User: The target is an endolysin, an enzyme that cuts bacterial cell walls. The site on it mixes greasy side chains with charged ones and exposed backbone. How can a minibinder cover the nonpolar parts while satisfying the polar groups it takes away from water?

Target sequence: MAVITPQQAGGKNVCAFLDMIAYSEGTDNGRQRTNDHGYDVLVGGGLFTGYADHPRKLVELPKLGIKSTAAGRYQLLSRYYDAYKKQLGLKDFSPLSQDLIAIQQIRERRALPLIQAGQFEQAVRQVRNIWASLPGAGYGQHEQKIANLLAAYRNAGGTVAA

Starting binder: DDSISREEFERIVDSFLDEFERNPNGAIPPTSSYAFFLVRQYKKYAKPPSPAYRKLLEALDLEPIDD

Advisor: It needs both a close fit and well-placed hydrogen bonds. At the start, the binder's second helix lies between target L64 and A132, the loop before it meets target I130, and the tail runs along target G65 to K67. All structures here are computed, and each change in binding reflects how a prediction rates that variant's interface, not a measurement. Every step is compared with the reference, the best design so far.

User: What happens with F36S and Y53L?

Advisor: They are predicted to destabilize the complex greatly, and no reliable pose emerges. In the reference, binder F36 in the second helix nestles among target V43, L61, L64, I66 and S68, while binder Y53 in the third only grazes that patch. Serine probably leaves greasy surface uncovered, though the two replacements cannot be separated.

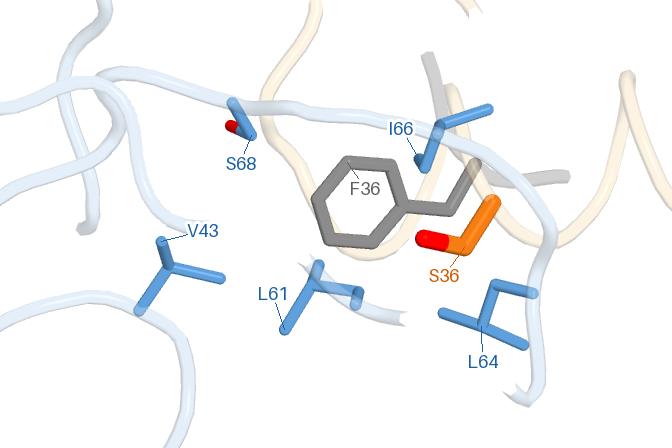
F36S beside target V43, L61, L64, I66 and S68, with the old side chain gray, the new one orange and target residues blue. The close-ups each come from a single predicted structure, whose polar contacts are dashed; only those that persist from model to model count as bonds in the text.

User: What about S32A?

Advisor: Predicted affinity rises, and this becomes the reference. Binder residue 32, at the start of the second helix, keeps its backbone hydrogen bond with target Q75. Binder D61 adds a hydrogen bond to the backbone of target S78 and a contact with target Y80. Alanine favors helices and has no hydroxyl to bury, either of which may help.

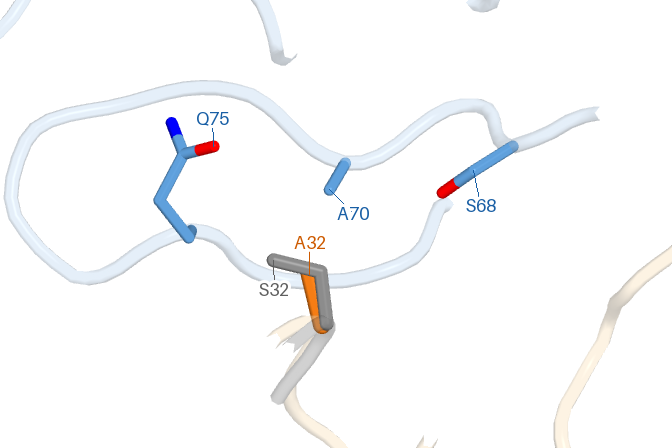
S32A with target S68, A70 and Q75.

User: And I4T, Y34W and Y53F together?

Advisor: The predicted loss is large, and the binder's placement becomes uncertain. Binder Y34, in the second helix, rests against target N129 and I130, where tryptophan may be too bulky. Binder I4 has no lasting target contact and Y53 hardly any, but either could matter to the fold.

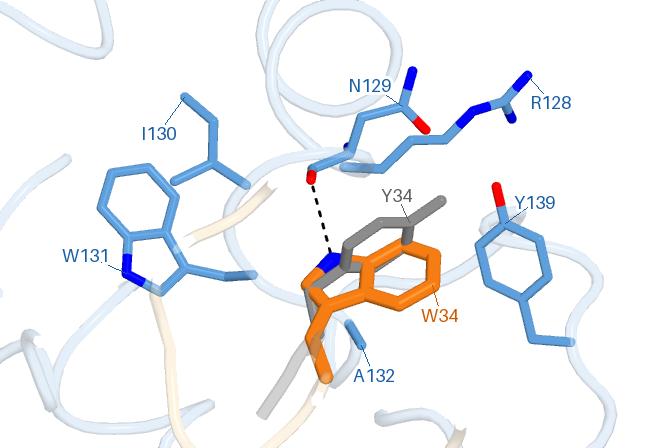
Y34W with target N129, I130 and their neighbors.

User: How do P24V and F37S fare?

Advisor: The modelled interface deteriorates. Binder loop position 24 makes no consistent contact either way. Binder F37, in the second helix, leans on target A132, whereas serine only brushes target A132 and Y139. Lost nonpolar cover is a plausible cause, although removing proline could also alter the loop.

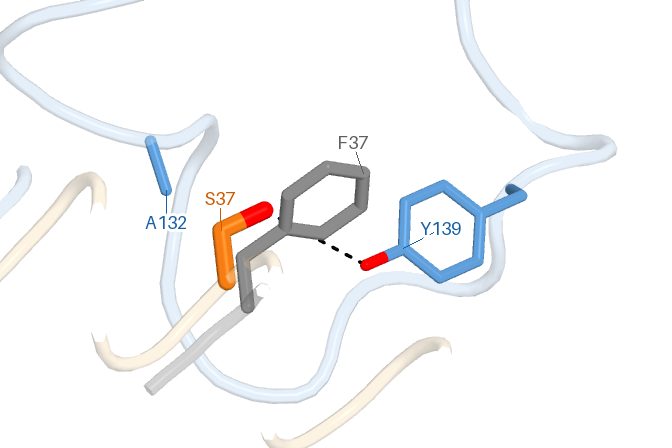
F37S with target A132 and Y139.

User: What do S3D, T31S and F37A do?

Advisor: This variant underperforms in silico. Binder D3, near the N-terminus, just reaches target G140. In the loop before the second helix, binder S31 keeps threonine's contacts with target I130 and W131 and adds a backbone hydrogen bond with target I130. Binder A37 trades target A132 for Y139 and Q141, so the new contacts evidently do not compensate for what is lost.

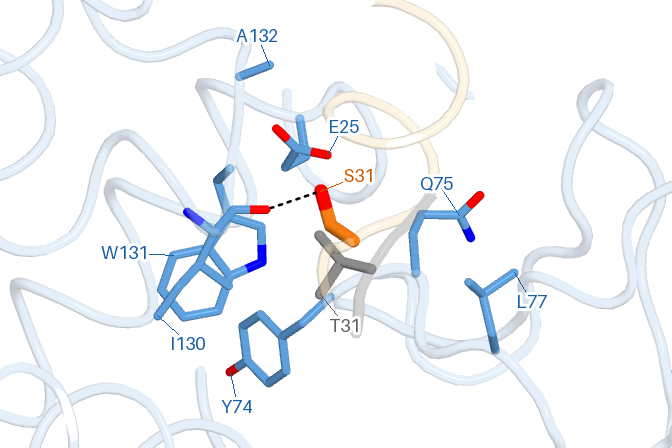
T31S with target I130, W131 and nearby residues.

User: And just T31S and F37A?

Advisor: Predicted affinity falls here too, so S3D is not needed for a loss. Binder S31 bonds as in the previous step, while A37 scarcely reaches target A132. The missing ring seems the likelier cause, but neither replacement is isolated.

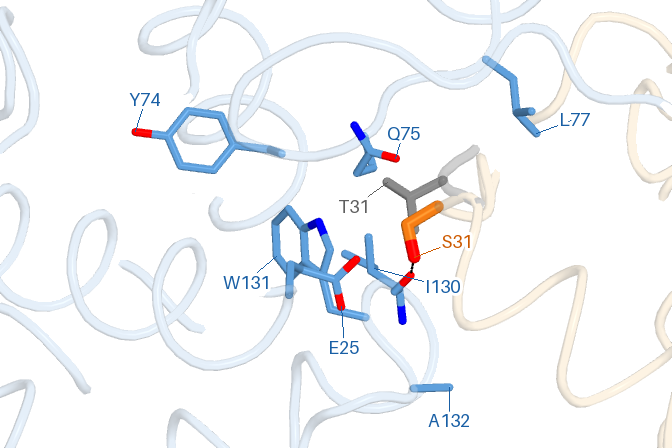
T31S near target Q75, I130 and W131.

User: What comes of F16L, E58M and D61R?

Advisor: A steep predicted loss, with no dependable pose. Binder D61, just past the third helix, contacts target L77, R79 and Y80 and hydrogen-bonds to target S78 and R79. Arginine would put a long, positive side chain beside target R79, which may repel it. Binder E58 bonds to that same residue through its backbone, and F16 in the first helix skims target Y80, so their replacements may contribute.

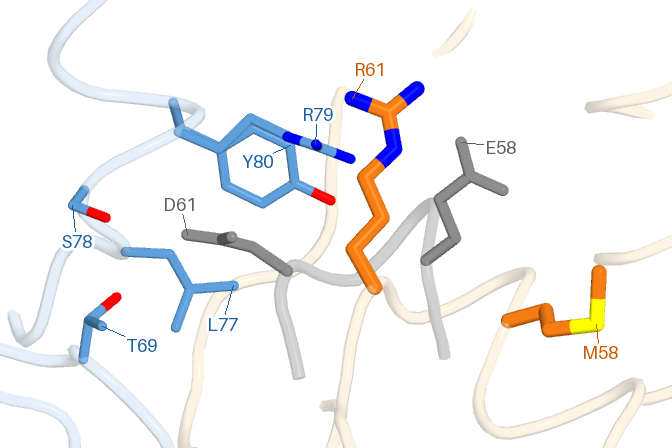
D61R and E58M with target T69, L77, S78, R79 and Y80.

User: What about F36L alone?

Advisor: It is predicted to destabilize the complex. Leucine still meets target L61, L64 and I66 but no longer reaches target V43 or S68. Being hydrophobic seems insufficient here, since the broad ring covers more of the patch.

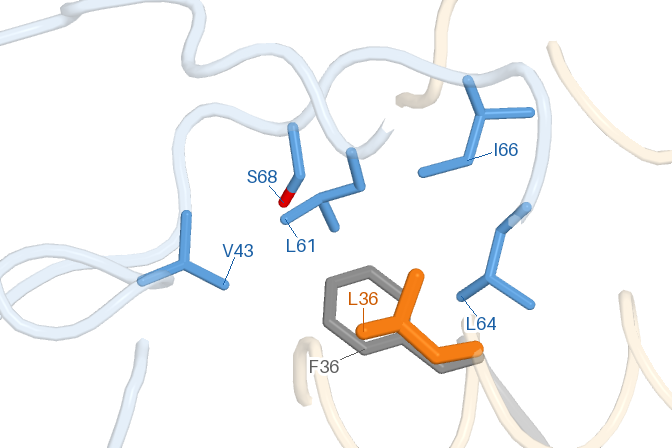
F36L with target V43, L61, L64, I66 and S68.

User: And T31V with F36R?

Advisor: The modelled interface deteriorates sharply, leaving no trustworthy arrangement. Valine lacks the hydroxyl with which binder T31 bonds to the backbone of target I130, and arginine brings a charge to the greasy patch under binder F36. Either could be costly.

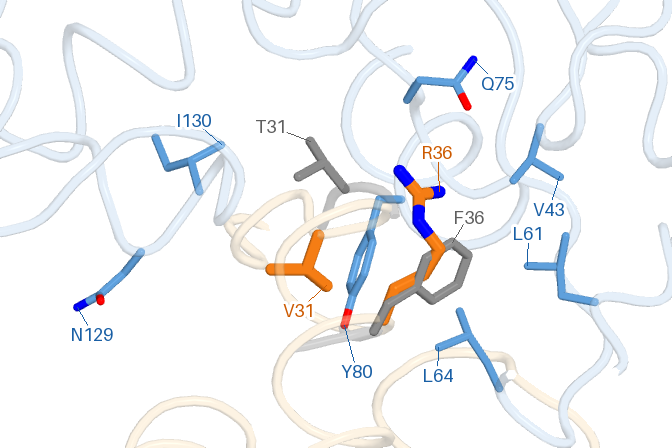
F36R and T31V with target V43, L61, L64, I130 and nearby residues.

User: How do S33N and E63L turn out?

Advisor: Predicted affinity drops. Binder S33, in the second helix, hydrogen-bonds to target E25 and the backbone of target A132. Asparagine keeps E25 but swaps the A132 bond for backbone bonds to target S24 and E25, and binder A32 loses its bond with target Q75. In the tail, binder L63 keeps glutamate's contacts with target L58 and K67, so the likelier problem is the larger residue 33 nudging the helix.

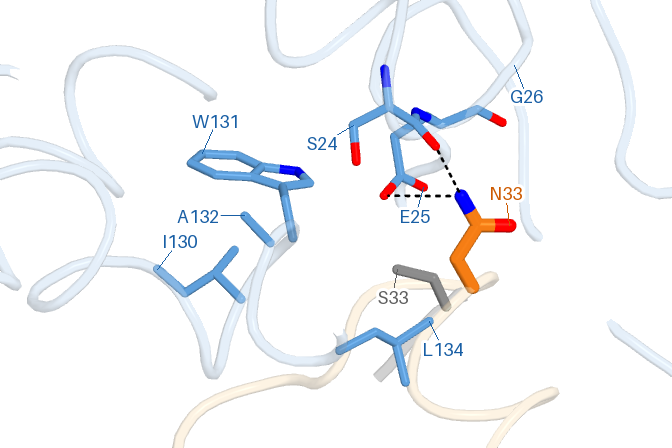
S33N with target S24, E25, A132 and nearby residues.

User: What about D2E, A32G and L62F?

Advisor: Together they underperform in silico. Binder residue 2 exchanges a salt bridge with target K145 for contact with target G136. Glycine at binder position 32 loses the backbone bond with target Q75, perhaps by loosening the helix. Binder F62 in the tail adds target I66 and L77 to leucine's contact with target S68, without a net benefit.

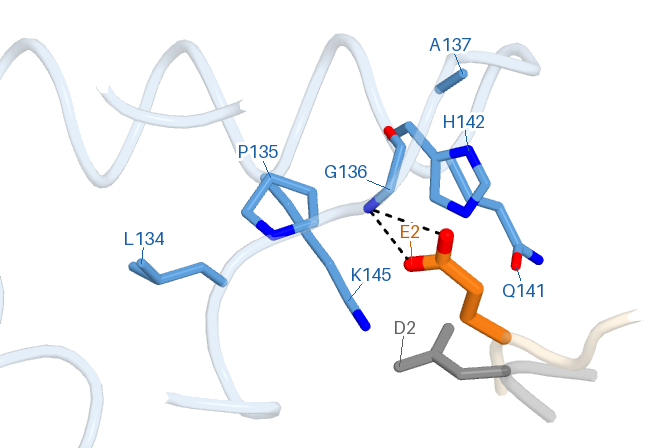
D2E with target G136, K145 and nearby residues.

User: What does F36A do by itself?

Advisor: It gives a predicted loss, and the pose is uncertain. A methyl group can hardly span the patch from target V43 to I66. With the leucine result, this suggests that the binder needs the full ring at position 36.

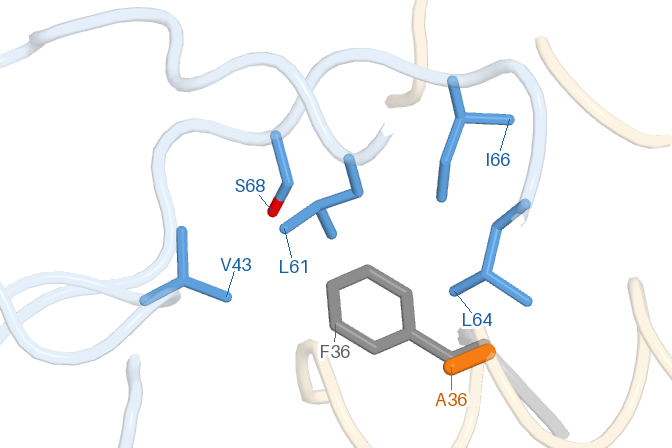
F36A with target V43, L61, L64, I66 and S68.

User: And T31S, E58A and L62S?

Advisor: The combination is predicted to destabilize the complex. Binder S31 hydrogen-bonds to target I130 but no longer nestles against it, and binder A58 keeps the backbone bond to target R79. Binder S62 gives up contact with target S68 for a bond to the backbone of target K67. Binder F37 also slips off target A132, so reduced nonpolar contact may be responsible.

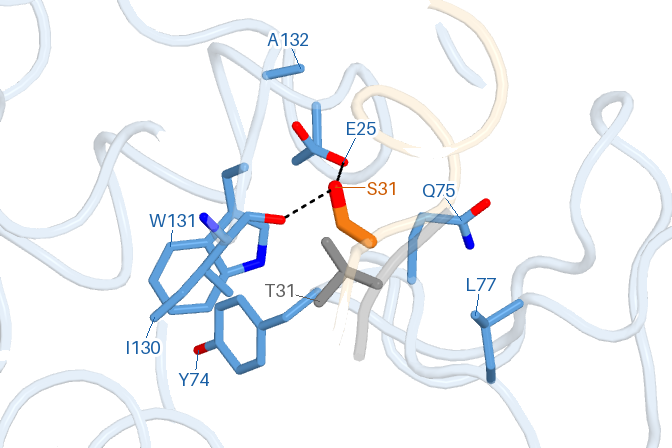
T31S beside target L77, I130 and W131.

User: What happens with D2E, F37V and P64A?

Advisor: Predicted affinity falls steeply, and no convincing pose remains. The replacements alter binder D2, which pairs with target K145, binder F37 over target A132, and binder P64, which lightly touches target G65 to K67. Valine is smaller than phenylalanine and less suited to a helix, but its share of the loss is unknown.

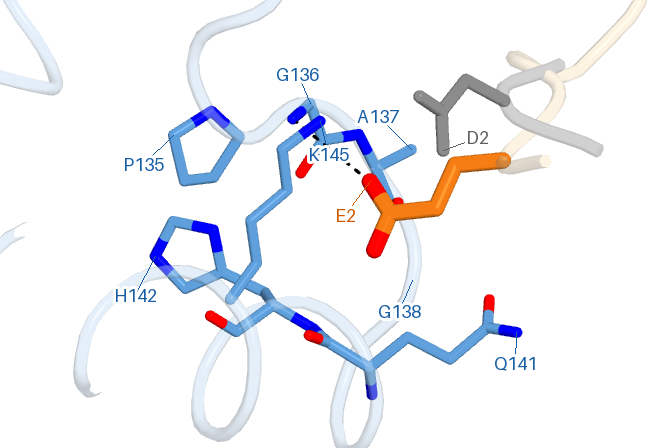
D2E near target G136, Q141 and K145.

User: How about F20Y with T31S?

Advisor: The modelled interface improves, and both replacements enter the reference. Binder Y20, in the first helix, only grazes target R79, as phenylalanine does. Binder S31 keeps its contacts with target I130 and W131 and adds the backbone bond with target I130. That bond also appears in the losing T31S variants, so the contacts do not settle the cause, but serine is evidently tolerated.

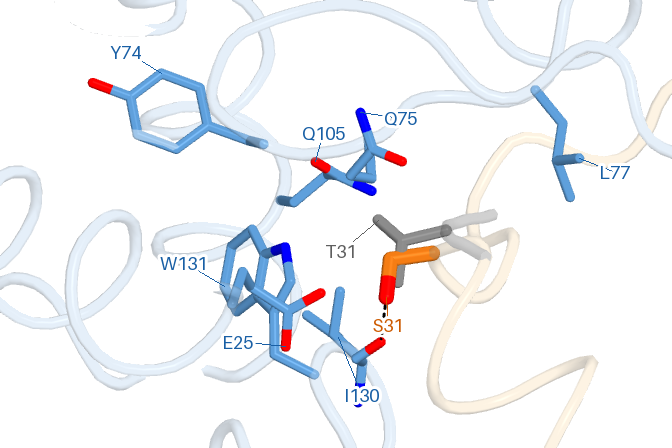
T31S with target Q105, I130, W131 and nearby residues.

User: What do P24G, P30I and Q41L do?

Advisor: They bring a large predicted gain, and all three are carried forward. Binder I30, in the loop, keeps proline's contact with target Y80 and adds a backbone hydrogen bond to target Q105, possibly through the backbone NH that proline lacks. Binder E19 gains a salt bridge with target R109, and binder Y20 now hydrogen-bonds to target R79 and lies against it.

Binder G24 loses proline's faint contact with target R79, and position 41 in the second helix has no stable contact before or after. Removing two prolines may let the loop settle differently, but no single replacement can be credited.

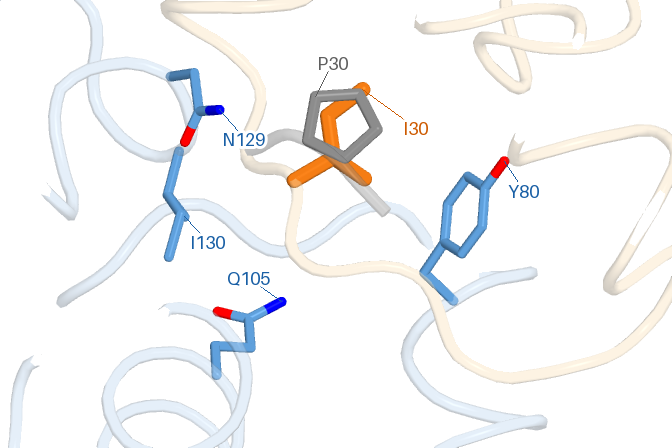
P30I with target Y80, Q105, N129 and I130.

User: And D1L, A27L and E63R?

Advisor: Predicted affinity is essentially unchanged, so the reference stays. Binder L27, in the loop, adds target Q87 to alanine's contacts with target A83 and Y84, while position 1 remains free. Binder R63 keeps the contact with target L58 and the backbone bond with target K67, which suggests that charge matters little there.

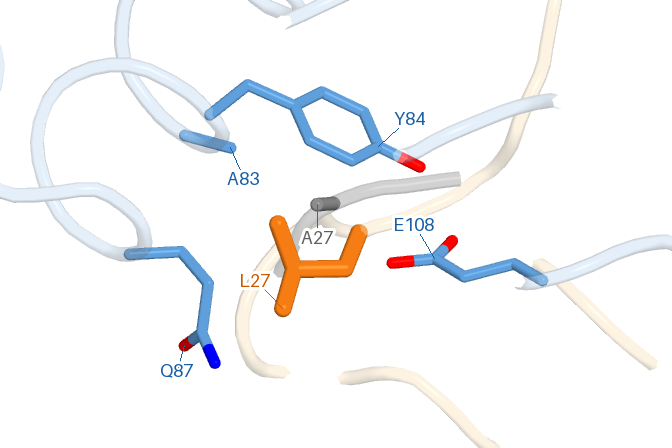
A27L with target A83, Y84, Q87 and E108.

User: What about I28T?

Advisor: The modelled interface holds about level, and the replacement is not kept. Binder I28, in the same loop, lies against target Y80 and bonds through its backbone to target Y84, whereas threonine only skims them. Binder Y20 picks up the Y80 contact and binder A27 the Y84 bond, which may compensate.

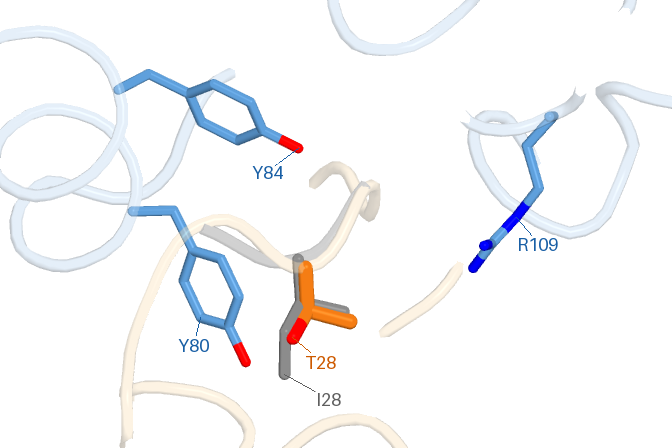
I28T with target Y80, Y84 and R109.

User: Which design comes out best overall?

Advisor: The one carrying F20Y, P24G, P30I, T31S, S32A and Q41L. It greatly outperforms the starting binder in silico, and its interface is predicted with confidence.

Final binder: DDSISREEFERIVDSFLDEYERNGNGAIPISASYAFFLVRLYKKYAKPPSPAYRKLLEALDLEPIDD

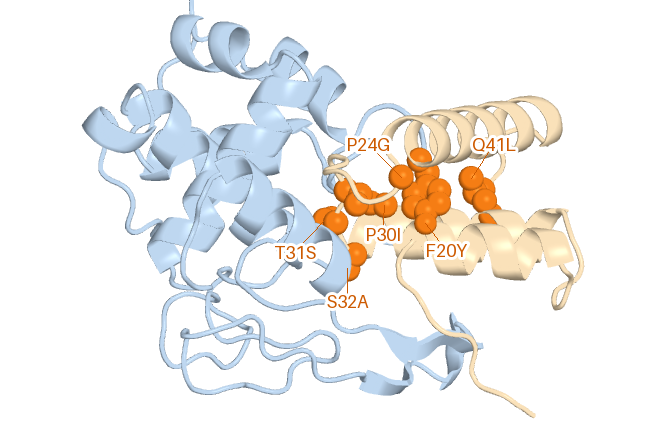
The final complex, with the target pale blue, the binder pale orange and side chains that differ from the start as orange spheres.

User: So what does this target want from a binder?

Advisor: The predictions most clearly favor phenylalanine at binder position 36, covering target V43, L61, L64, I66 and S68, and alanine over serine at position 32, beside target Q75.

Evidence from combined replacements favors a small hydroxyl side chain at binder position 31 for the backbone of target I130, serine at 33 for target E25 and A132, and the aromatic Y34 and F37 around target A132. It also favors binder D61 near target S78 and R79, Y20 against target R79, and a loop with G24 and I30 in place of prolines, accompanied by L41. Binder positions 27, 28 and 63 appear more tolerant.

The predictions argue against shrinking binder F36 and, less directly, against shrinking F37, enlarging S33 or Y34, placing glycine at 32, or putting positive charge at 36 or 61.